Variants of a minibinder against YscG

The target was the type 3 secretion system chaperone YscG from Yersinia enterocolitica.

Target sequence: MKYKLNVLLAEIALIGTGNHCHEEANCIAEWLHLKGEEEAVQLIQLSSLMNRGDYASALQQGNKSTYPDLEPWLALCEYRLGLGNALESRLNRLATSQDPRIQTFVNGMKEQLKT

Starting binder: NNDESEIFGSIFNFLFGDYRGRTPGTILEIAKSILEQLLDSEDPPKLKATVAKLIVKVPENLIKYFGELDKEQIKLAKYIVKIGKKYYKKFKKQ

In silico complex, binder last:
């Protein structure tokens, strides 16, 4: 029950970062940090930076972590920053993932790059 | 931004969309459940107020990413906004 609530709070915080509610999202992230939900904290912080256009800070912070679910966000940062070699390397590594969510993302990003 | 918005939307759906069993209806029910769980919790009033403030934005966000809501979803969305605003006012005073 509490784990499910913490996940849903992270989802609401991410919606907040997409709606200019960065202080509110940070408030939730601070609470989640106190509960030990560090992956959610990282995701909320990355999303906040990206939604404010600071892709460089998001990429630098995200590259320090080892959470697999951050990878699509980091690839998007590389795309927005024009870091073509880094993006290609990341997509090639992610292409071998057994996670169908990652495969869907990689295929979509590669299709976008063809245009 | 057309193409970049679509990629960003795909990442959002990757985390919160149909993969996780999240439809507009289930997201609205989850938002309702979060509000109800927070009513009697021991969590700090500031957290409760913050969550209530964000939950009232859920219907607008659903329309942005999933399109138009059906009649039952609109009815639930109106309820969530009404209750979320009520609890925001209650908890911000504490």
């Amino acid at each position: 029950m509490k784990y499910k609530l913490n996940v849903l709070l992270a989802e609401i915080a991410l919606i907040g970062t997409g709606n200019h509610c960065h202080e509110e999202a940070n408030c939730i992230a601070e609470w989640l940090h106190l509960k030990g939900e560090e992956e959610a904290v990282q995701l909320i912080q990355l999303s906040s930076l990206m939604n404010r256009g600071d892709y460089a800070s998001a990429l630098q912070q995200g590259n320090k972590s080892t959470y697999p679910d951050l990878e699509p966000w980091l690839a998007l940062c590389e795309y927005r920053l024009g870091l073509g070699n880094a993006l290609e390397s990341r997509l090639n590594r992610l292409a071998t993932s057994q996670d169908p969510r990652i495969q869907t993302f990689v295929n979509g990003m590669k299709e976008q790059l063809k245009t | 931004n057309n193409d970049e918005s679509e990629i960003f939307g795909s990442i959002f759906n990757f985390l919160f969309g149909d993969y996780r069993g999240r439809t507009p209806g289930t997201i609205l029910e989850i938002a309702k459940s979060i509000l109800e769980q927070l009513l009697d919790s021991e969590d700090p009033p500031k957290l409760k107020a913050t969550v209530a403030k964000l939950i009232v934005k859920v219907p607008e966000n659903l329309i942005k990413y999933f399109g138009e809501l059906d009649k039952e979803q609109i009815k639930l969305a109106k309820y969530i906004v009404k209750i979320g605003k009520k609890y925001y006012k209650k908890f911000k005073k504490q």

All structures and binding effects were predicted computationally rather than measured.

Candidate 1. With Y19W applied, predicted binding stayed near that of the start, which remained the incumbent. In binder helix 2, Tyr19 had rested against target Arg101; the larger tryptophan met target Glu11 and Leu14 instead. The pose shifted and binder Leu15 left target Trp73, suggesting an even trade of contacts.

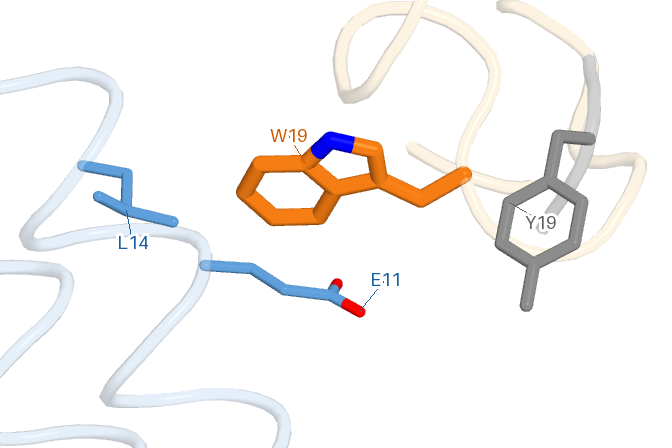
Y19W near target Glu11 and Leu14, with the old binder overlaid on the new pose, the old side chain gray, the new one orange and target residues blue. Only one of the repeated predictions is pictured each time, with dashes for its possible hydrogen bonds; the text counts only contacts that most of the models share.

Candidate 2. E4L — predicted effect: neutral for binding. Glu4, in binder helix 1, had touched target Tyr79 and formed a salt bridge with Arg80. Leucine kept both neighbors without the charge pairing, so that bridge appeared dispensable. The incumbent stayed.

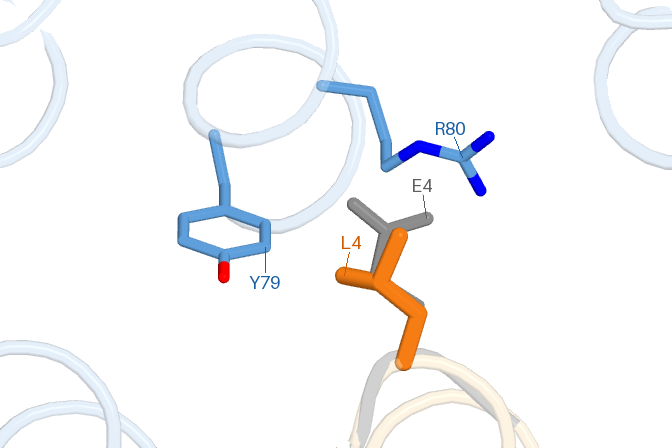
E4L beside target Tyr79 and Arg80.

Candidate 3. F16L, compared with the incumbent, was predicted to preserve affinity and was not adopted. The helix 2 phenylalanine had lain against target Glu11 and Leu14. In a shifted pose, leucine reached target Tyr3, Val7 and Glu11, adding a backbone hydrogen bond to Tyr3, while binder Ile11 and Leu15 lost aromatic partners.

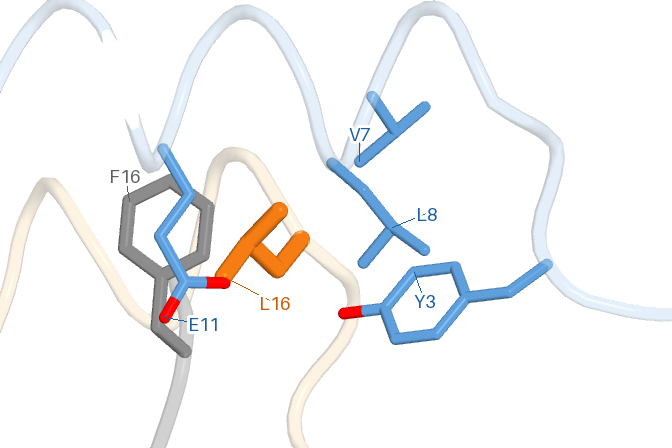
F16L with target Tyr3, Val7, Leu8 and Glu11, the old binder overlaid on the new pose.

Candidate 4. With I34L and K46D applied, modelled binding was maintained, and the incumbent stood. In binder helix 3, Leu34 kept target Leu8 and Ile12 and added Leu9. In helix 4, Asp46 gave up the lysine's contact with target Cys27. The two effects may have cancelled, or both may have been small.

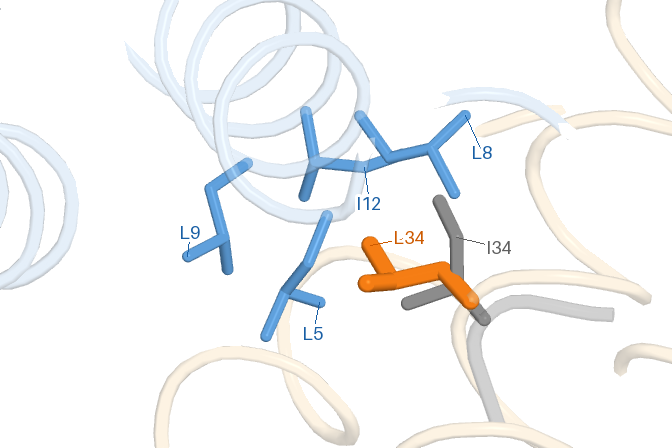
I34L among target Leu5, Leu8, Leu9 and Ile12.

Candidate 5. F12D — predicted effect: favorable for binding, making this the incumbent. Neither side chain at this helix 2 position held a steady target contact, so direct interactions did not explain the gain. It may have arisen elsewhere: binder Ile27 reached target Ile15, binder Gln37 met target Leu5, and binder Lys57 paired with target Glu24.

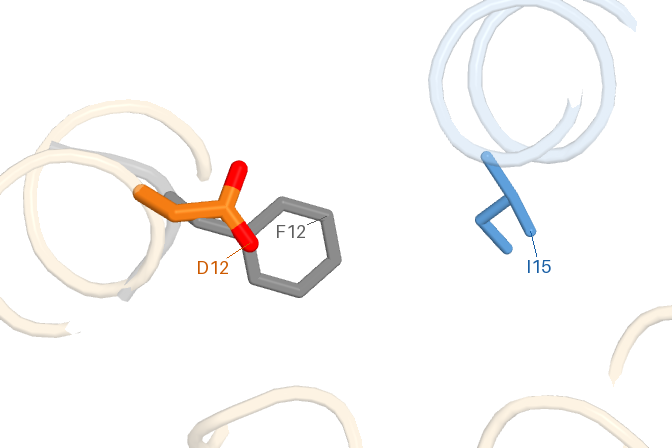
F12D, shown with target Ile15.

Candidate 6. V51L, compared with the incumbent, was predicted to reduce affinity sharply and was dropped. Val51, in binder helix 4, had fitted against target Leu9 and Ile28. Leucine kept Leu9 but exchanged Ile28 for Trp31, and the pose moved. Both residues are hydrophobic, so the longer, differently branched side chain probably fitted this spot poorly.

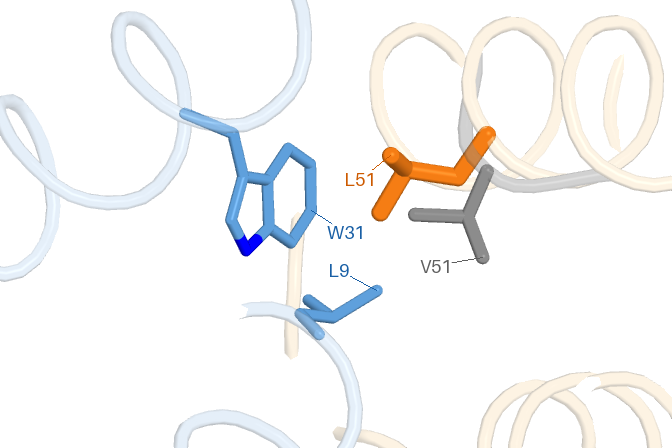
V51L with target Leu9 and Trp31, the old binder overlaid on the new pose.

Candidate 7. With R22F applied, predicted binding was enhanced, and the change was carried forward. In the incumbent, this loop arginine had leaned on target Ile15. Phenylalanine covered both Ile15 and Glu11, and binder Val58 gained target Asn19. A ring plausibly suited the isoleucine and the glutamate's nonpolar stem better than a flexible, charged chain.

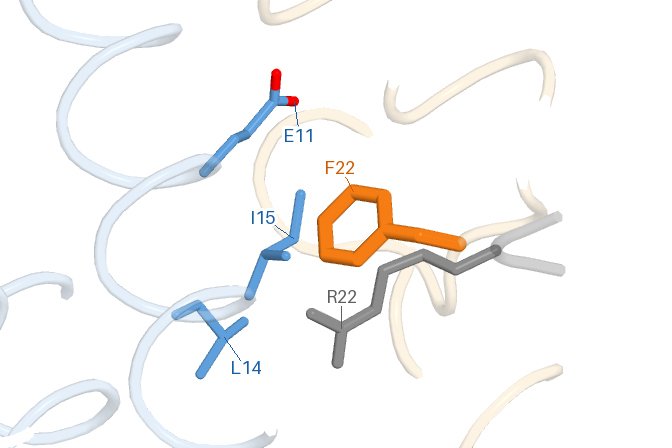
R22F near target Glu11, Leu14 and Ile15.

Candidate 8. P44M with L54H — predicted effect: strongly unfavorable for binding; neither was kept. Binder loop residue Pro44 had touched target Trp31, whereas methionine found no lasting partner. In helix 4, Leu54 had contacted target Ile12, Cys21 and Glu24; the more polar histidine retained only Glu24 and added Cys27. The pose shifted. Lost hydrophobic contact at either position could have been responsible.

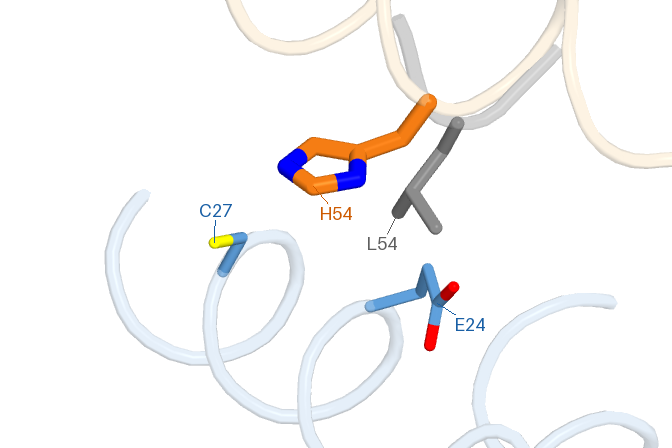
L54H with target Glu24 and Cys27, the old binder overlaid on the new pose.

Candidate 9. I7F with F16I was predicted to enhance affinity over the incumbent and replaced it. As the pose shifted, binder loop position 7 moved from target Met109 and Gln112 to Asn19. Binder Phe16 had by then no stable contact, but Ile16 settled against target Pro72, Trp73 and Leu76. Other helix 2 residues left that hydrophobic patch, with binder Leu15 moving to target Phe105. The rearranged helix may have fitted better, though neither change was isolated.

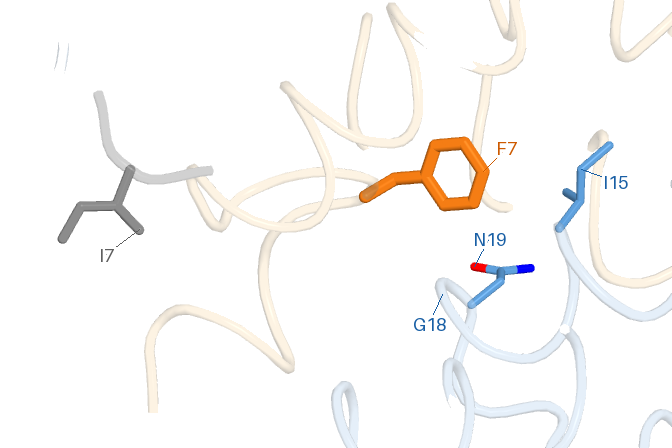
I7F with target Ile15, Gly18 and Asn19, the old binder overlaid on the new pose.

Candidate 10. With N13L and D43L applied, binding was expected to hold level, and the incumbent remained. Leu13, in binder helix 2, lost the asparagine's hydrogen bond to target Asn51 and only grazed the surface. Binder loop position 43 extended its contact from target Trp31 to Leu5 and Leu9 as well. Binder Asp12 lost a salt bridge it had acquired with target Arg80, so polar losses possibly offset the added packing.

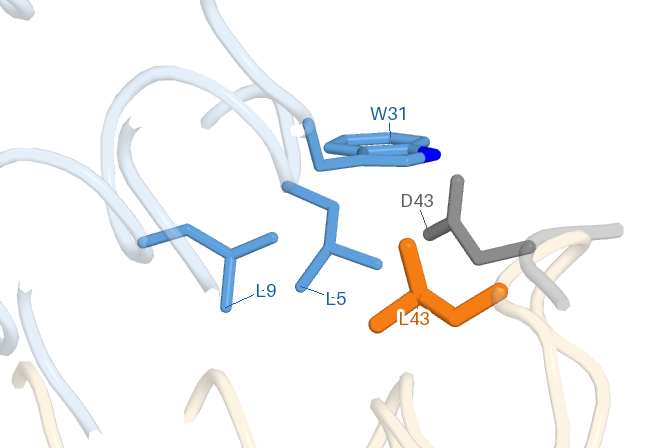
D43L beside target Leu5, Leu9 and Trp31.

Candidate 11. K57R with V58M — computed effect: unfavorable for binding; the pair was discarded. In binder helix 4, Arg57 reproduced the lysine's contact with target Cys21 and salt bridge to Glu24, while Met58 added target Ile12 to the valine's Ile15. The extra bulk may have disturbed other contacts: binder Ile30 lost target Ile12, and binder Asp12 lost target Leu76.

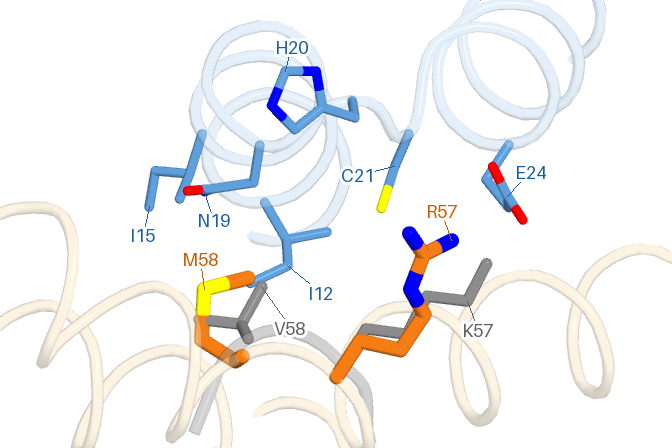
K57R and V58M near target Ile12, Ile15, Cys21 and Glu24.

Candidate 12. R20L with D43L, compared with the incumbent, was predicted to enhance affinity, and both were retained. Arg20, in binder helix 2, had formed salt bridges with target Glu11 and Asp69 and touched Leu14 and Trp73; leucine kept only Trp73. Binder Leu43 again added target Leu5 and Leu9 to Trp31. Hydrophobic burial may have outweighed the bridges, whose charges are costly to remove from water. D43L had also appeared in the neutral candidate 10, so its accompanying change seemed to matter.

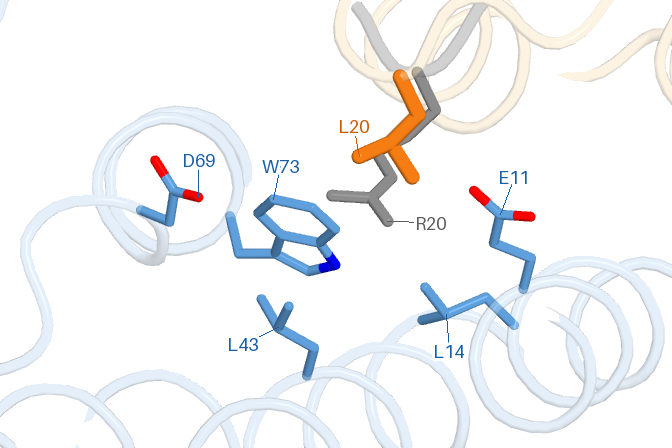
R20L with target Glu11, Leu14, Asp69 and Trp73.

Candidate 13. With D12E and G17Y applied in helix 2, predicted binding was maintained, and neither was adopted. The longer Glu12 kept target Leu76 and the Arg80 bridge, reached Met50 and Asn51, and hydrogen-bonded to Tyr55. Tyr17 met target Ile15 where glycine had lacked a partner. Losses elsewhere, including the bond from binder Asn13 to target Asn51, perhaps balanced these gains.

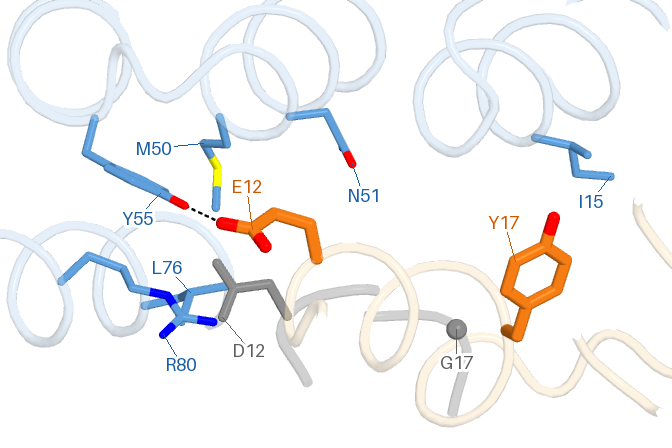
D12E and G17Y with target Ile15, Met50, Asn51, Tyr55, Leu76 and Arg80.

Candidate 14. D18T with N61H — predicted effect: neutral for binding, leaving the incumbent in place. In binder helix 2, position 18 only brushed target Thr104 with either residue. In helix 4, His61 preserved the asparagine's hydrogen bond to target Asn19 and added some packing there, apparently an equivalent arrangement.

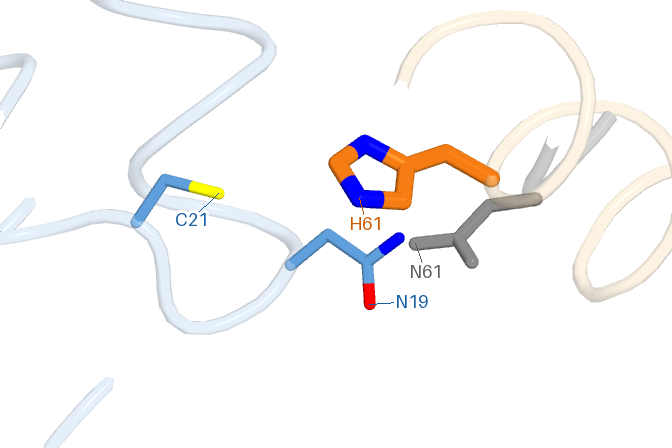
N61H near target Asn19 and Cys21.

Candidate 15. I11T with I27L, compared with the incumbent, was predicted to reduce affinity and was set aside. Ile11, in binder helix 2, had rested on target Gln112; the smaller, polar threonine merely skimmed it and Arg80. Leu27, in helix 3, kept the isoleucine's contact with target Ile15. Binder Tyr19 lost target Trp73 and its hydrogen bond to Arg101. A looser helix 2 seemed plausible, but neither change was tested alone.

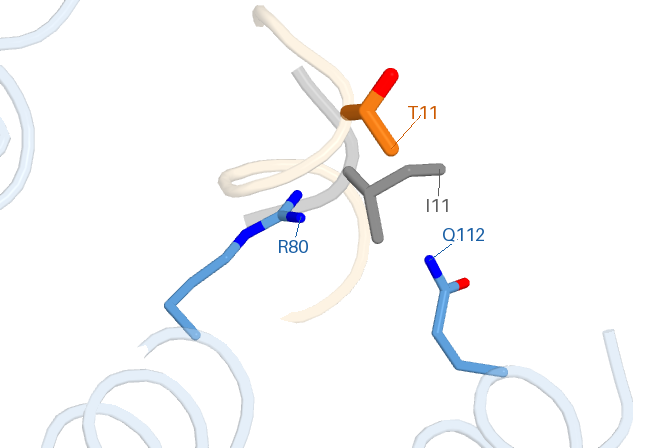
I11T beside target Arg80 and Gln112.

Candidate 16. With E42T and N61T applied, modelled binding was maintained, and the incumbent was unchanged. Binder loop residue Glu42 had contacted target Trp31 and paired with Lys35; threonine lost the salt bridge and scarcely reached the ring. Binder Thr61, like asparagine, hydrogen-bonded to target Asn19. New hydrogen bonds from the binder's N-terminus to target Tyr79 and Gln112 may have compensated for the bridge.

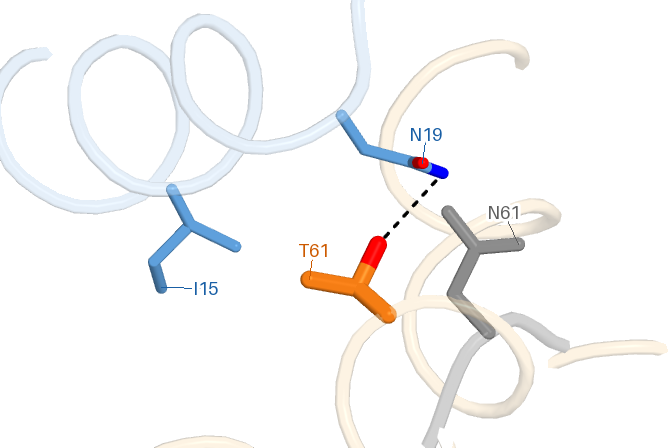
N61T with target Ile15 and Asn19.

Candidate 17. F7N — predicted effect: neutral for binding; it was not carried forward. The loop phenylalanine had lain against target Asn19, while asparagine made only glancing contact with target His20, Asn51 and Tyr55. Neighboring binder Glu6 and Phe8 gained backbone hydrogen bonds to the target, suggesting an adaptable loop that did not need this ring.

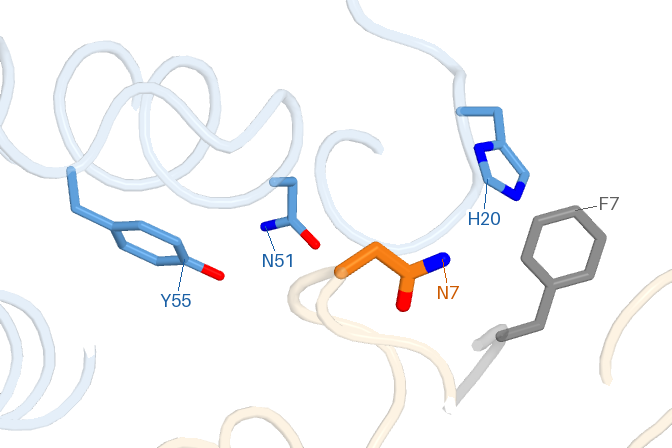
F7N with target His20, Asn51 and Tyr55, the old binder overlaid on the new pose.

The best design was candidate 12, carrying I7F, F12D, F16I, R20L, R22F and D43L. Its predicted binding was far better than the start's, and its interface was modelled with confidence.

Final binder: NNDESEFFGSIDNFLIGDYLGFTPGTILEIAKSILEQLLDSELPPKLKATVAKLIVKVPENLIKYFGELDKEQIKLAKYIVKIGKKYYKKFKKQ

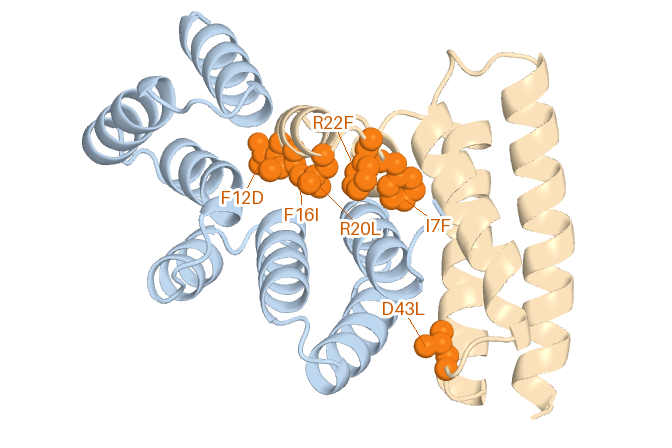
The final complex, with the target pale blue, the binder pale orange and side chains that differ from the start as orange spheres.

Overall, the predictions favored hydrophobic coverage of two YscG surfaces. On the first, binder Ile16, Tyr19 and Leu20 gathered around target Pro72, Trp73 and Leu76, flanked by binder Leu15 on target Phe105 and binder Ile11 on target Gln112. On the second, binder Ile30, Ile34, Leu43, Leu47, Val51 and Leu54 supplied aliphatic side chains to target Leu5, Leu8, Leu9, Ile12, Ile28 and Trp31. Nearby, target Ile15 was better matched by phenylalanine than arginine at binder position 22.

Among polar binder positions, the predictions favored aspartate over phenylalanine at 12, where it eventually paired with target Arg80, and tolerated glutamate. Asparagine, histidine and threonine at 61 all hydrogen-bonded to target Asn19. Several salt bridges could be given up, and extra contacts alone did not ensure a gain.

The predictions argued most clearly against replacing binder Val51 with leucine. On evidence from paired changes only, they also disfavored polar residues at binder positions 11 and 54, the accompanying I27L and P44M, and added bulk at 57 and 58.